User: What is the target, and where does the binder sit on it?

Target sequence: MDVTIRLAYKEKEELIQLFKEYTESILAEGEEVIACLKSQHYSDEINGIAEKYGLPEGRLYIASIDNNSVGCIALRKVDEDYCEMKRLYVRPGNRGKHIGRKLMEQIISDAKEIGYKHIRLDTFPFMDKAIKMYKNYGFYEIERYNDNPAPTAVFMQLDIH

Starting minibinder: SPSVEELERLGKDFKEQMANPDLTEDDRIEILRVGRRAVADIYERDGKKDPAVRAQAEATKRAMIKIFMGKF

Structure prediction before any mutation:
């Protein structure tokens, strides 16, 4: 079984569908996610997806198995030293095949190539498997670094220099 | 049961509210927040002891999320 990972800028409709599925999945897990949709202006992200995560300093990826899209990930620039990993999602039925790890490894490799020194993310405590995976790659918990309105939000950083 | 019927009414009312074409995105988010809280309240009140209420609360929650995301 071969996992392929490709830049998604020419496949925005498929990428947007994956982002919607991600959002549906986390909305089902916690009411505090609703506040994040309001603060992040979800429609603005969807309408400007290639700009928010645009080349050369950002990335948008789709992962596929046998020509079926199974996951996505995004990278955005914060400043010269910091980037943010966002929207890591793997479709149900495709978990346990290391797809999330492959997507994250691609982002880490790109962050190094671009020249960032740190990767940050925010997540929710109910994302147990994702948090374990992040820690296995060397992410550690840090203090709040953005205005995410969820009081239980978890913030993590990886140093990649 | 009265709680199952209440959950079904919440789902129907949510669908009708979300059908309004004049809603802003912020309006839709607030309607989702209120609706989901109402479902959670019924679940907390009756769902732990009544499997039918628990099942209907989950179904109503999922339907609300699906309808909401369908507006994007």
């Amino acid at each position: 079984m071969d996992v392929t990972i490709r830049l998604a800028y020419k496949e925005k409709e498929e990428l947007i569908q994956l982002f919607k599925e991600y959002t549906e999945s986390i909305l089902a897990e916690g009411e505090e996610v609703i506040a994040c949709l309001k603060s992040q202006h979800y429609s603005d992200e969807i309408n400007g997806i290639a700009e928010k995560y645009g080349l050369p300093e950002g990335r948008l990826y789709i992962a596929s198995i046998d020509n079926n899209s199974v996951g996505c990930i995004a990278l955005r620039k914060v400043d010269e030293d910091y980037c943010e990993m966002k929207r890591l999602y793997v479709r149900p039925g495709n978990r346990g095949k290391h797809i999330g790890r492959k997507l994250m490894e691609q982002i880490i490799s790109d962050a190094k190539e671009i020249g960032y020194k740190h990767i940050r993310l925010d997540t929710f405590p109910f994302m147990d498997k994702a948090i374990k995976m992040y820690k296995n790659y060397g992410f550690y918990e840090i203090e709040r670094y953005n205005d995410n309105p969820a009081p239980t939000a978890v913030f993590m950083q990886l140093d990649i220099h | 049961s009265p709680s199952v019927e209440e959950l079904e009414r919440l789902g129907k009312d949510f669908k009708e509210q979300m059908a309004n074409p004049d809603l802003t995105e912020d309006d839709r988010i607030e309607i989702l927040r209120v609706g989901r809280r109402a479902v959670a309240d019924i679940y907390e009140r009756d769902g732990k002891k009544d499997p039918a209420v628990r099942a209907q609360a989950e179904a109503t929650k999922r339907a609300m999320i699906k309808i909401f995301m369908g507006k994007f």

Reply: The target is YsnE, a putative bacterial N-acetyltransferase. Its site is mostly helical, with hydrophobic Leu27, Ile34 and Leu37 and aromatic Tyr42 among charged residues such as Glu24, Glu31 and Lys38. The 72-residue binder meets it mainly through helices 2 and 3. All structures and outcomes here come from computation, not measurement. Each mutant is compared with the parent, the best design so far.

User: What does E25D do?

Reply: Computed binding goes down. Binder Glu25, in helix 2, hydrogen bonds to target Ser43, whereas Asp25 makes no lasting contact, perhaps because it is one carbon shorter. Binder Arg33 also loses touch with target Ile34.

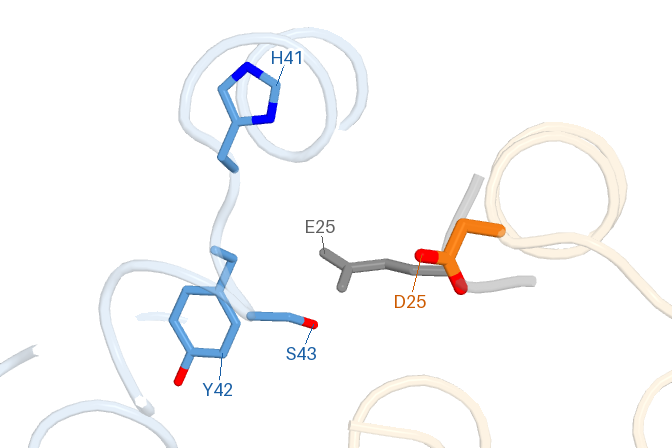
E25D near target His41, Tyr42 and Ser43, with the old side chain gray, the new one orange and target residues blue. Here and below, any dashes link polar atoms that lie close in one sampled model; only those that persist from model to model count as bonds in the text.

User: And E25R?

Reply: It is also predicted to weaken binding. The longer, positive side chain hydrogen bonds to the backbone of target Leu37 instead of to Ser43. Meanwhile binder Met69, in helix 3, loses target Leu27 and Tyr42, and the new bond apparently cannot compensate.

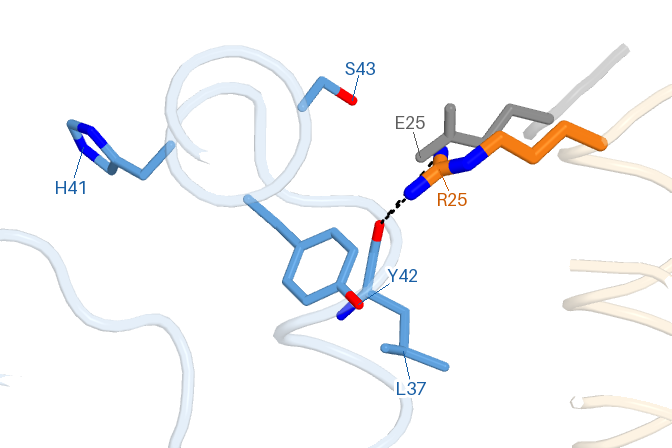
E25R with target Leu37, His41, Tyr42 and Ser43.

User: How do I29F, R36Y and G70P fare together?

Reply: Computed binding is about level, so the parent stays. In binder helix 2, Phe29 keeps target Leu37 and Lys38 and adds Ile34. Binder Tyr36 retains arginine's hydrogen bond to the backbone of target Leu27, but gives up the one to Ala28 and the salt bridge to Glu31, which binder Arg33 takes over. Binder position 70 stays off the target. Gains and losses may cancel.

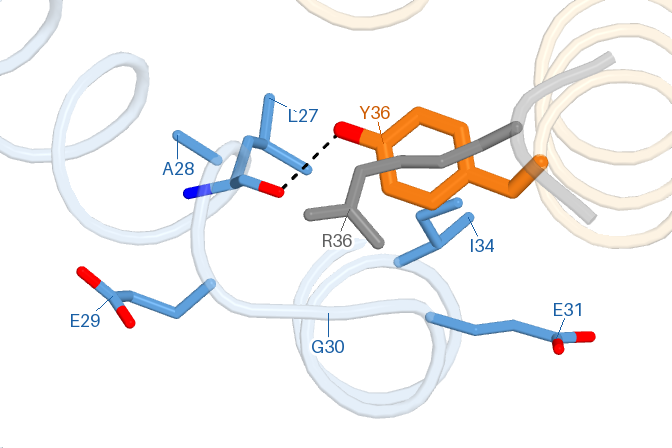
R36Y beside target Leu27, Gly30, Glu31 and Ile34.

User: What about R62L, M69H and F72I?

Reply: Computed binding drops sharply, and the mutant cannot be placed reliably on the target. In the parent, Met69 lies against target Lys20, Thr23, Glu24, Leu27 and Tyr42, terminal Phe72 rests on target Tyr42 and Ser43, and Arg62 only grazes target Ala28. Disturbed hydrophobic packing is a plausible cause, but no single edit can be blamed.

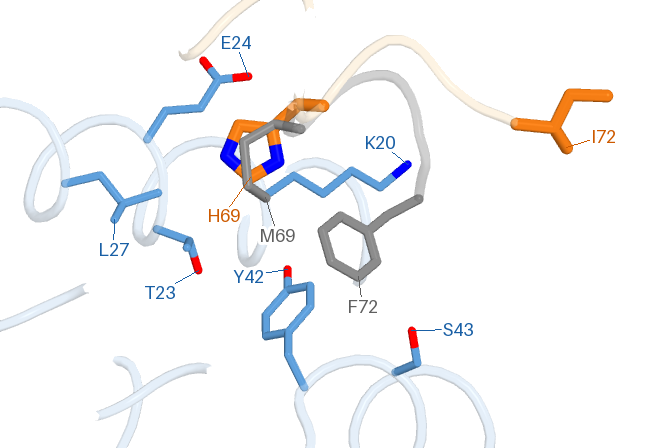
M69H and F72I laid onto the parent's pose, near target Glu24, Leu27, Tyr42 and Ser43.

User: What happens with R33M?

Reply: This edit is predicted to weaken binding greatly. At this helix 2 position, arginine and methionine both touch target Ile34, so the contacts do not explain the loss.

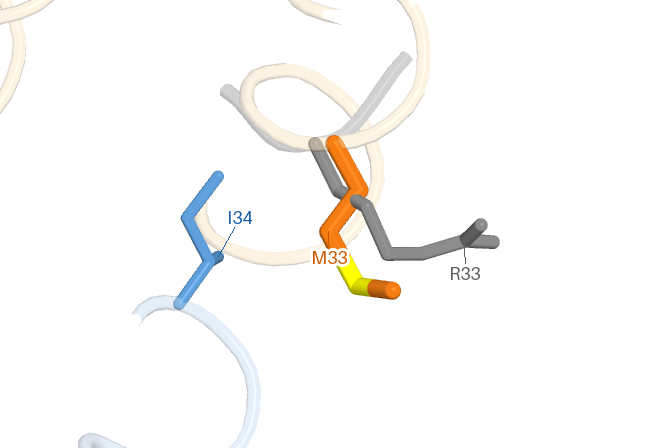
R33M next to target Ile34.

User: And N20D, I29W and E30D?

Reply: Computed binding goes up, and this mutant becomes the parent. The broad ring of binder Trp29 covers target Ile34 as well as Leu37 and Lys38. Binder Asp30 forms a salt bridge with target Lys38 that glutamate did not, while binder Asp20, in a loop, stays clear. Some packing by binder Arg36 and Phe68 is lost. The ring and the charge pair could both help, but their effects are not separated.

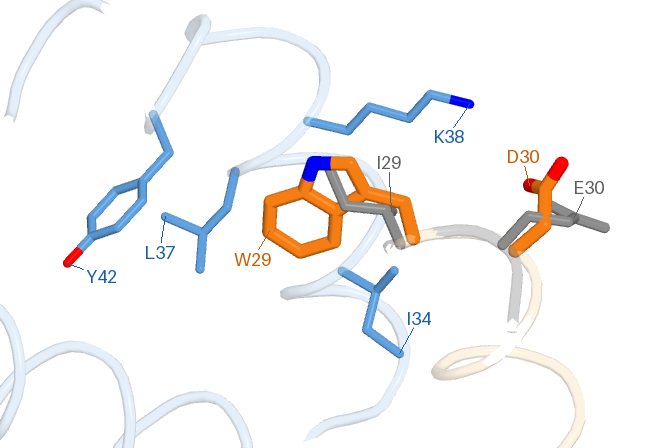
I29W and E30D with target Ile34, Leu37, Lys38 and Tyr42.

User: How does E25N do on that parent?

Reply: It lowers computed binding. Glutamate and asparagine alike only brush target Ser43 here, but binder Asp26 stops leaning on target Lys38. Lost charge cannot explain every result at position 25, since aspartate also does worse, so length may matter too.

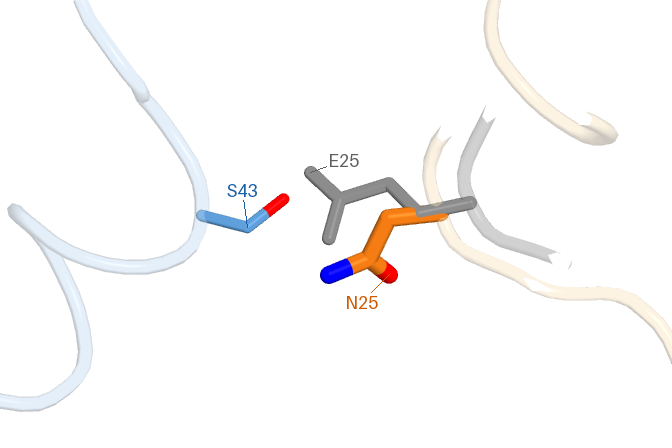
E25N beside target Ser43.

User: What does K66R change?

Reply: Predicted binding holds steady, and the edit is not kept. The swap preserves a positive charge in helix 3, and neither side chain makes a persistent target contact in this comparison.

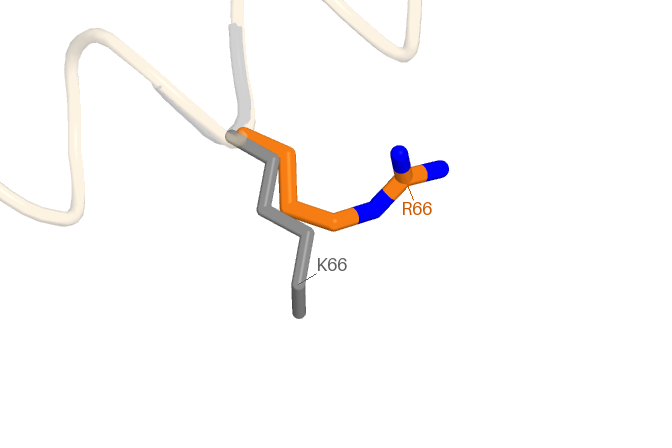
K66R, with no target residue close enough to be drawn.

User: What about E25P, K61R and I65K?

Reply: Computed binding falls steeply, leaving no dependable model of the complex. In the parent's helix 3, Lys61 hydrogen bonds to the backbone of target Ala28, and Ile65 nestles against target Glu24, Leu27 and Ala28. A charge in that partly hydrophobic spot could be costly, as could a proline in helix 2, but the edits are not tested singly.

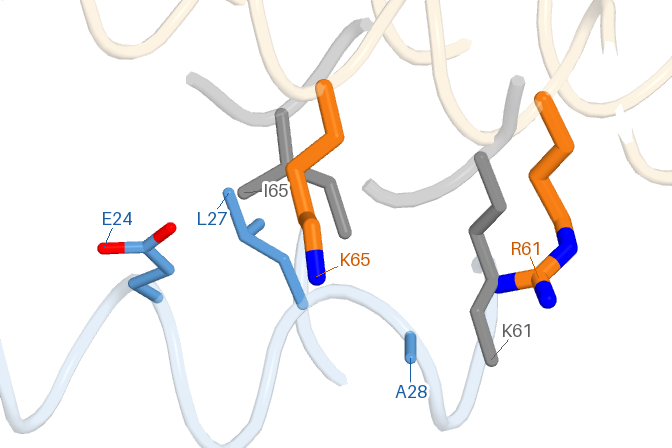
I65K and K61R with target Glu24, Leu27 and Ala28.

User: How does R33Q fare?

Reply: Computed binding is essentially unchanged, and the parent stays. Glutamine touches target Ile34 as arginine does, so a positive charge seems unnecessary here.

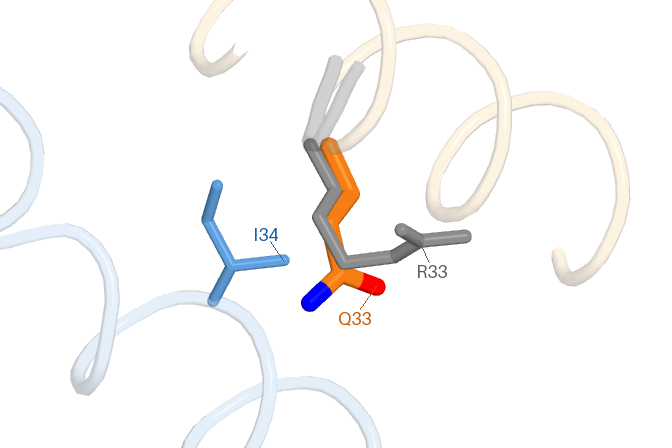
R33Q next to target Ile34.

User: And E25Q, D30E and R36I?

Reply: Together they are predicted to weaken binding. Binder Gln25 gains a hydrogen bond to target Ser43, but binder Glu30 loses the salt bridge to target Lys38. Binder Ile36 still meets target Ile34, yet its nonpolar side chain cannot hydrogen bond to the backbone of target Leu27. These losses may outweigh the gains, which include a salt bridge from binder Arg33 to target Glu31.

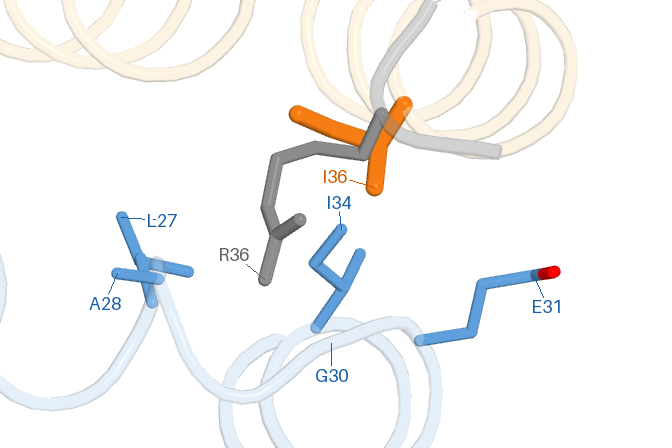
R36I near target Leu27, Glu31 and Ile34.

User: What do D26N, W29K and R37H do?

Reply: They cut computed binding drastically, and the binder's placement becomes uncertain. In the parent's helix 2, Asp26 touches target Lys38, Trp29 covers target Ile34, Leu37 and Lys38, and Arg37 pairs with target Glu31. Replacing the ring with a positive charge near target Lys38 looks unfavorable, though any of the edits could contribute.

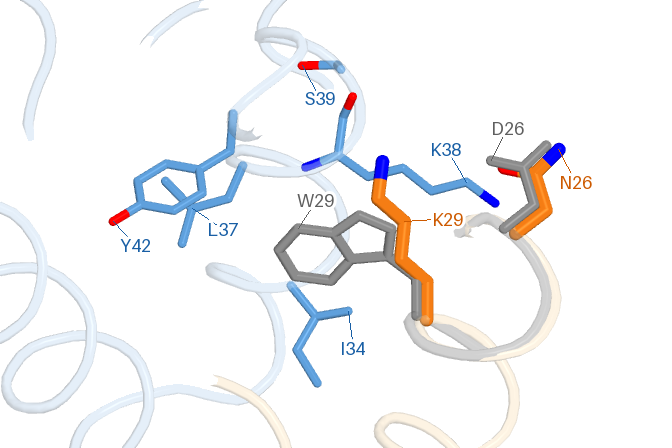
W29K and D26N laid onto the parent's pose, near target Ile34, Leu37, Lys38 and Tyr42.

User: What about L32M?

Reply: It is predicted to strengthen binding and is carried forward into a new parent. Methionine, like leucine, rests on target Ile34 from helix 2. Nearby, binder Trp29 reaches target Tyr42 and binder Arg36 regains contact with target Glu31, although binder Asp30 loses its salt bridge. The flexible, unbranched side chain may let its neighbors settle more closely.

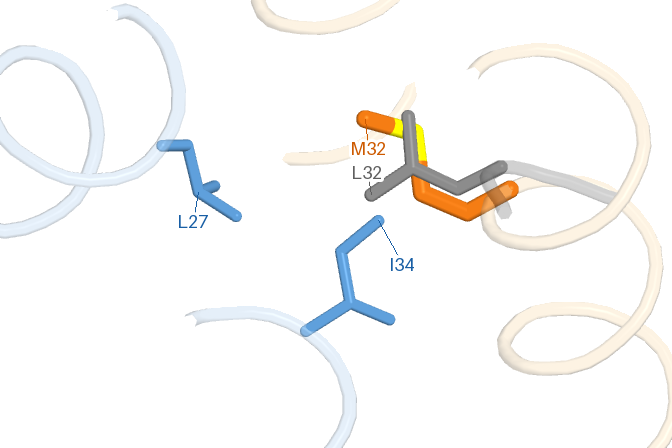
L32M with target Leu27 and Ile34.

User: How does R36Y do alone?

Reply: Computed binding hardly moves, so arginine stays. Tyrosine preserves the hydrogen bond to the backbone of target Leu27 and the contacts with Glu31 and Ile34, and adds a bond to the backbone of target Gly30. Both side chains combine packing surface with a hydrogen bond donor, which may make them interchangeable.

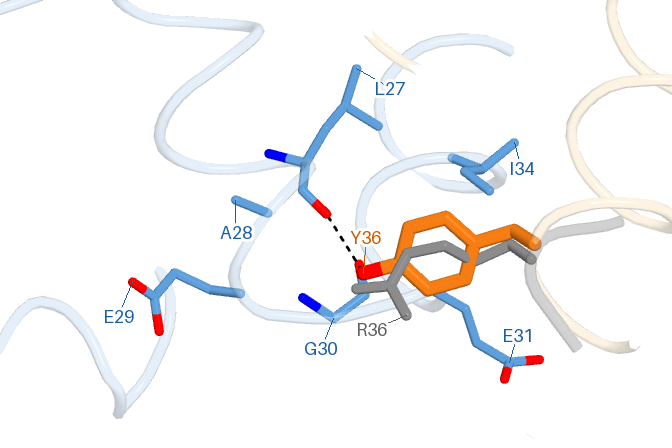
R36Y among target Leu27, Gly30, Glu31 and Ile34.

User: And Q17A?

Reply: No appreciable change in binding is predicted, and the edit is not kept. The position lies in binder helix 1, where neither side chain engages the target.

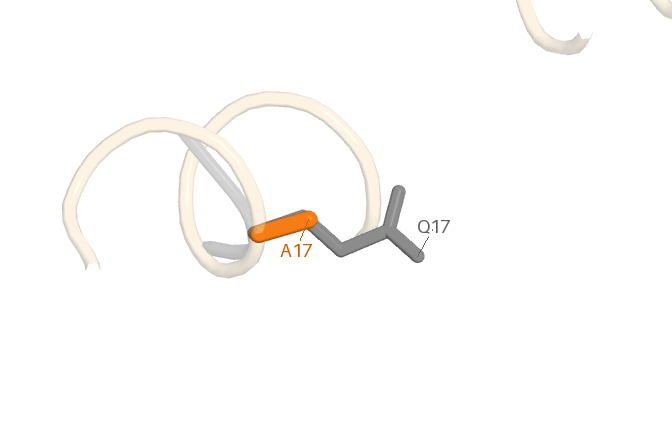
Q17A, with no target residue near enough to be drawn.

User: What does M69L do?

Reply: It leaves computed binding about the same, so the parent stands. Leucine loses target Lys20 but still covers Thr23, Glu24, Leu27 and Tyr42, suggesting that a similar hydrophobic side chain suffices.

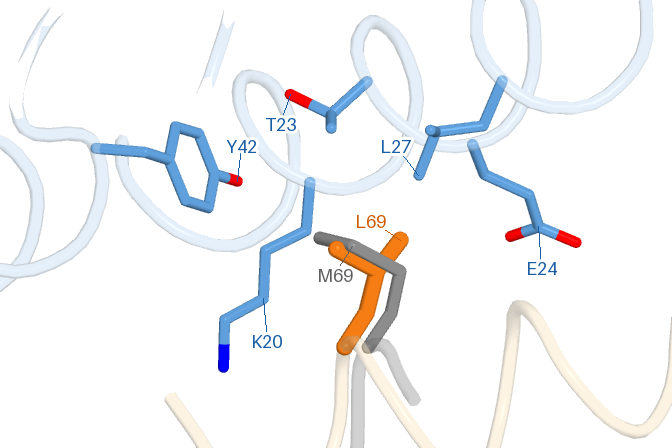
M69L with target Lys20, Thr23, Glu24, Leu27 and Tyr42.

User: How about R33I?

Reply: Computed binding goes far down. Binder Arg33 only skims target Ile34, whereas isoleucine presses on both Glu31 and Ile34. Elsewhere, binder Trp29 loses target Tyr42, binder Arg36 loses target Glu31, and the salt bridge to target Lys38 passes from binder Asp26 to Asp30. With methionine also costly and glutamine tolerated, position 33 seems to need a polar side chain.

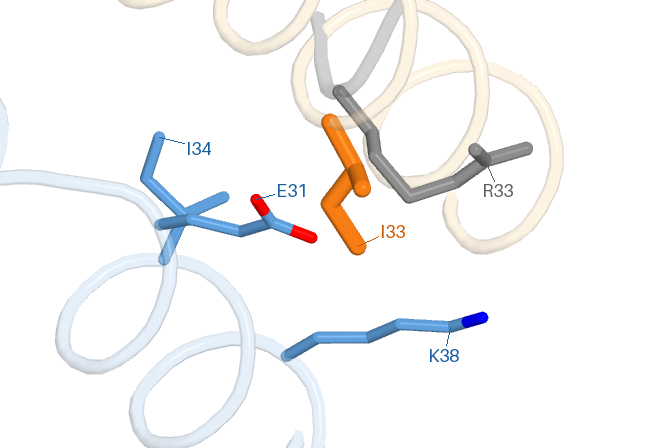
R33I near target Glu31, Ile34 and Lys38.

User: Which design is best overall?

Reply: The one carrying N20D, I29W, E30D and L32M. Its computed binding is far above that of the start, and its interface is modelled with confidence.

Final sequence: SPSVEELERLGKDFKEQMADPDLTEDDRWDIMRVGRRAVADIYERDGKKDPAVRAQAEATKRAMIKIFMGKF

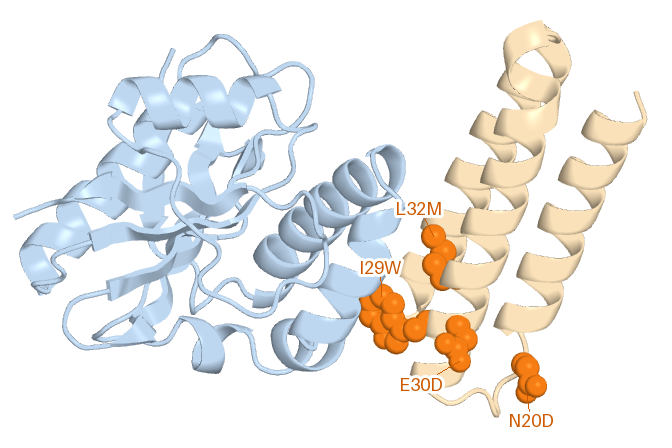
The final complex, with the target pale blue, the binder pale orange and side chains that differ from the start as orange spheres.

User: What does this target want from a binder?

Reply: In binder helix 2, the predictions favor methionine at 32 against target Ile34 and, on evidence from combined edits, tryptophan at 29 across target Ile34, Leu37, Lys38 and Tyr42. Position 36 suits arginine or tyrosine, bonding to the target backbone, and 25 suits glutamate near target Ser43. The best design also pairs binder Asp26, Arg37 and Lys66 with target Lys38, Glu31 and Glu24, respectively.

From helix 3 onward, they favor keeping Lys61 by target Ala28 and a hydrophobic face toward target Leu27 and Tyr42: isoleucine at 65, methionine or leucine at 69, and phenylalanine at 72.

They disfavor methionine or isoleucine at 33 and aspartate, asparagine or arginine at 25. Lysine at 29 or 65, histidine at 69 and proline at 25 are also suspect, though each appears only alongside other edits.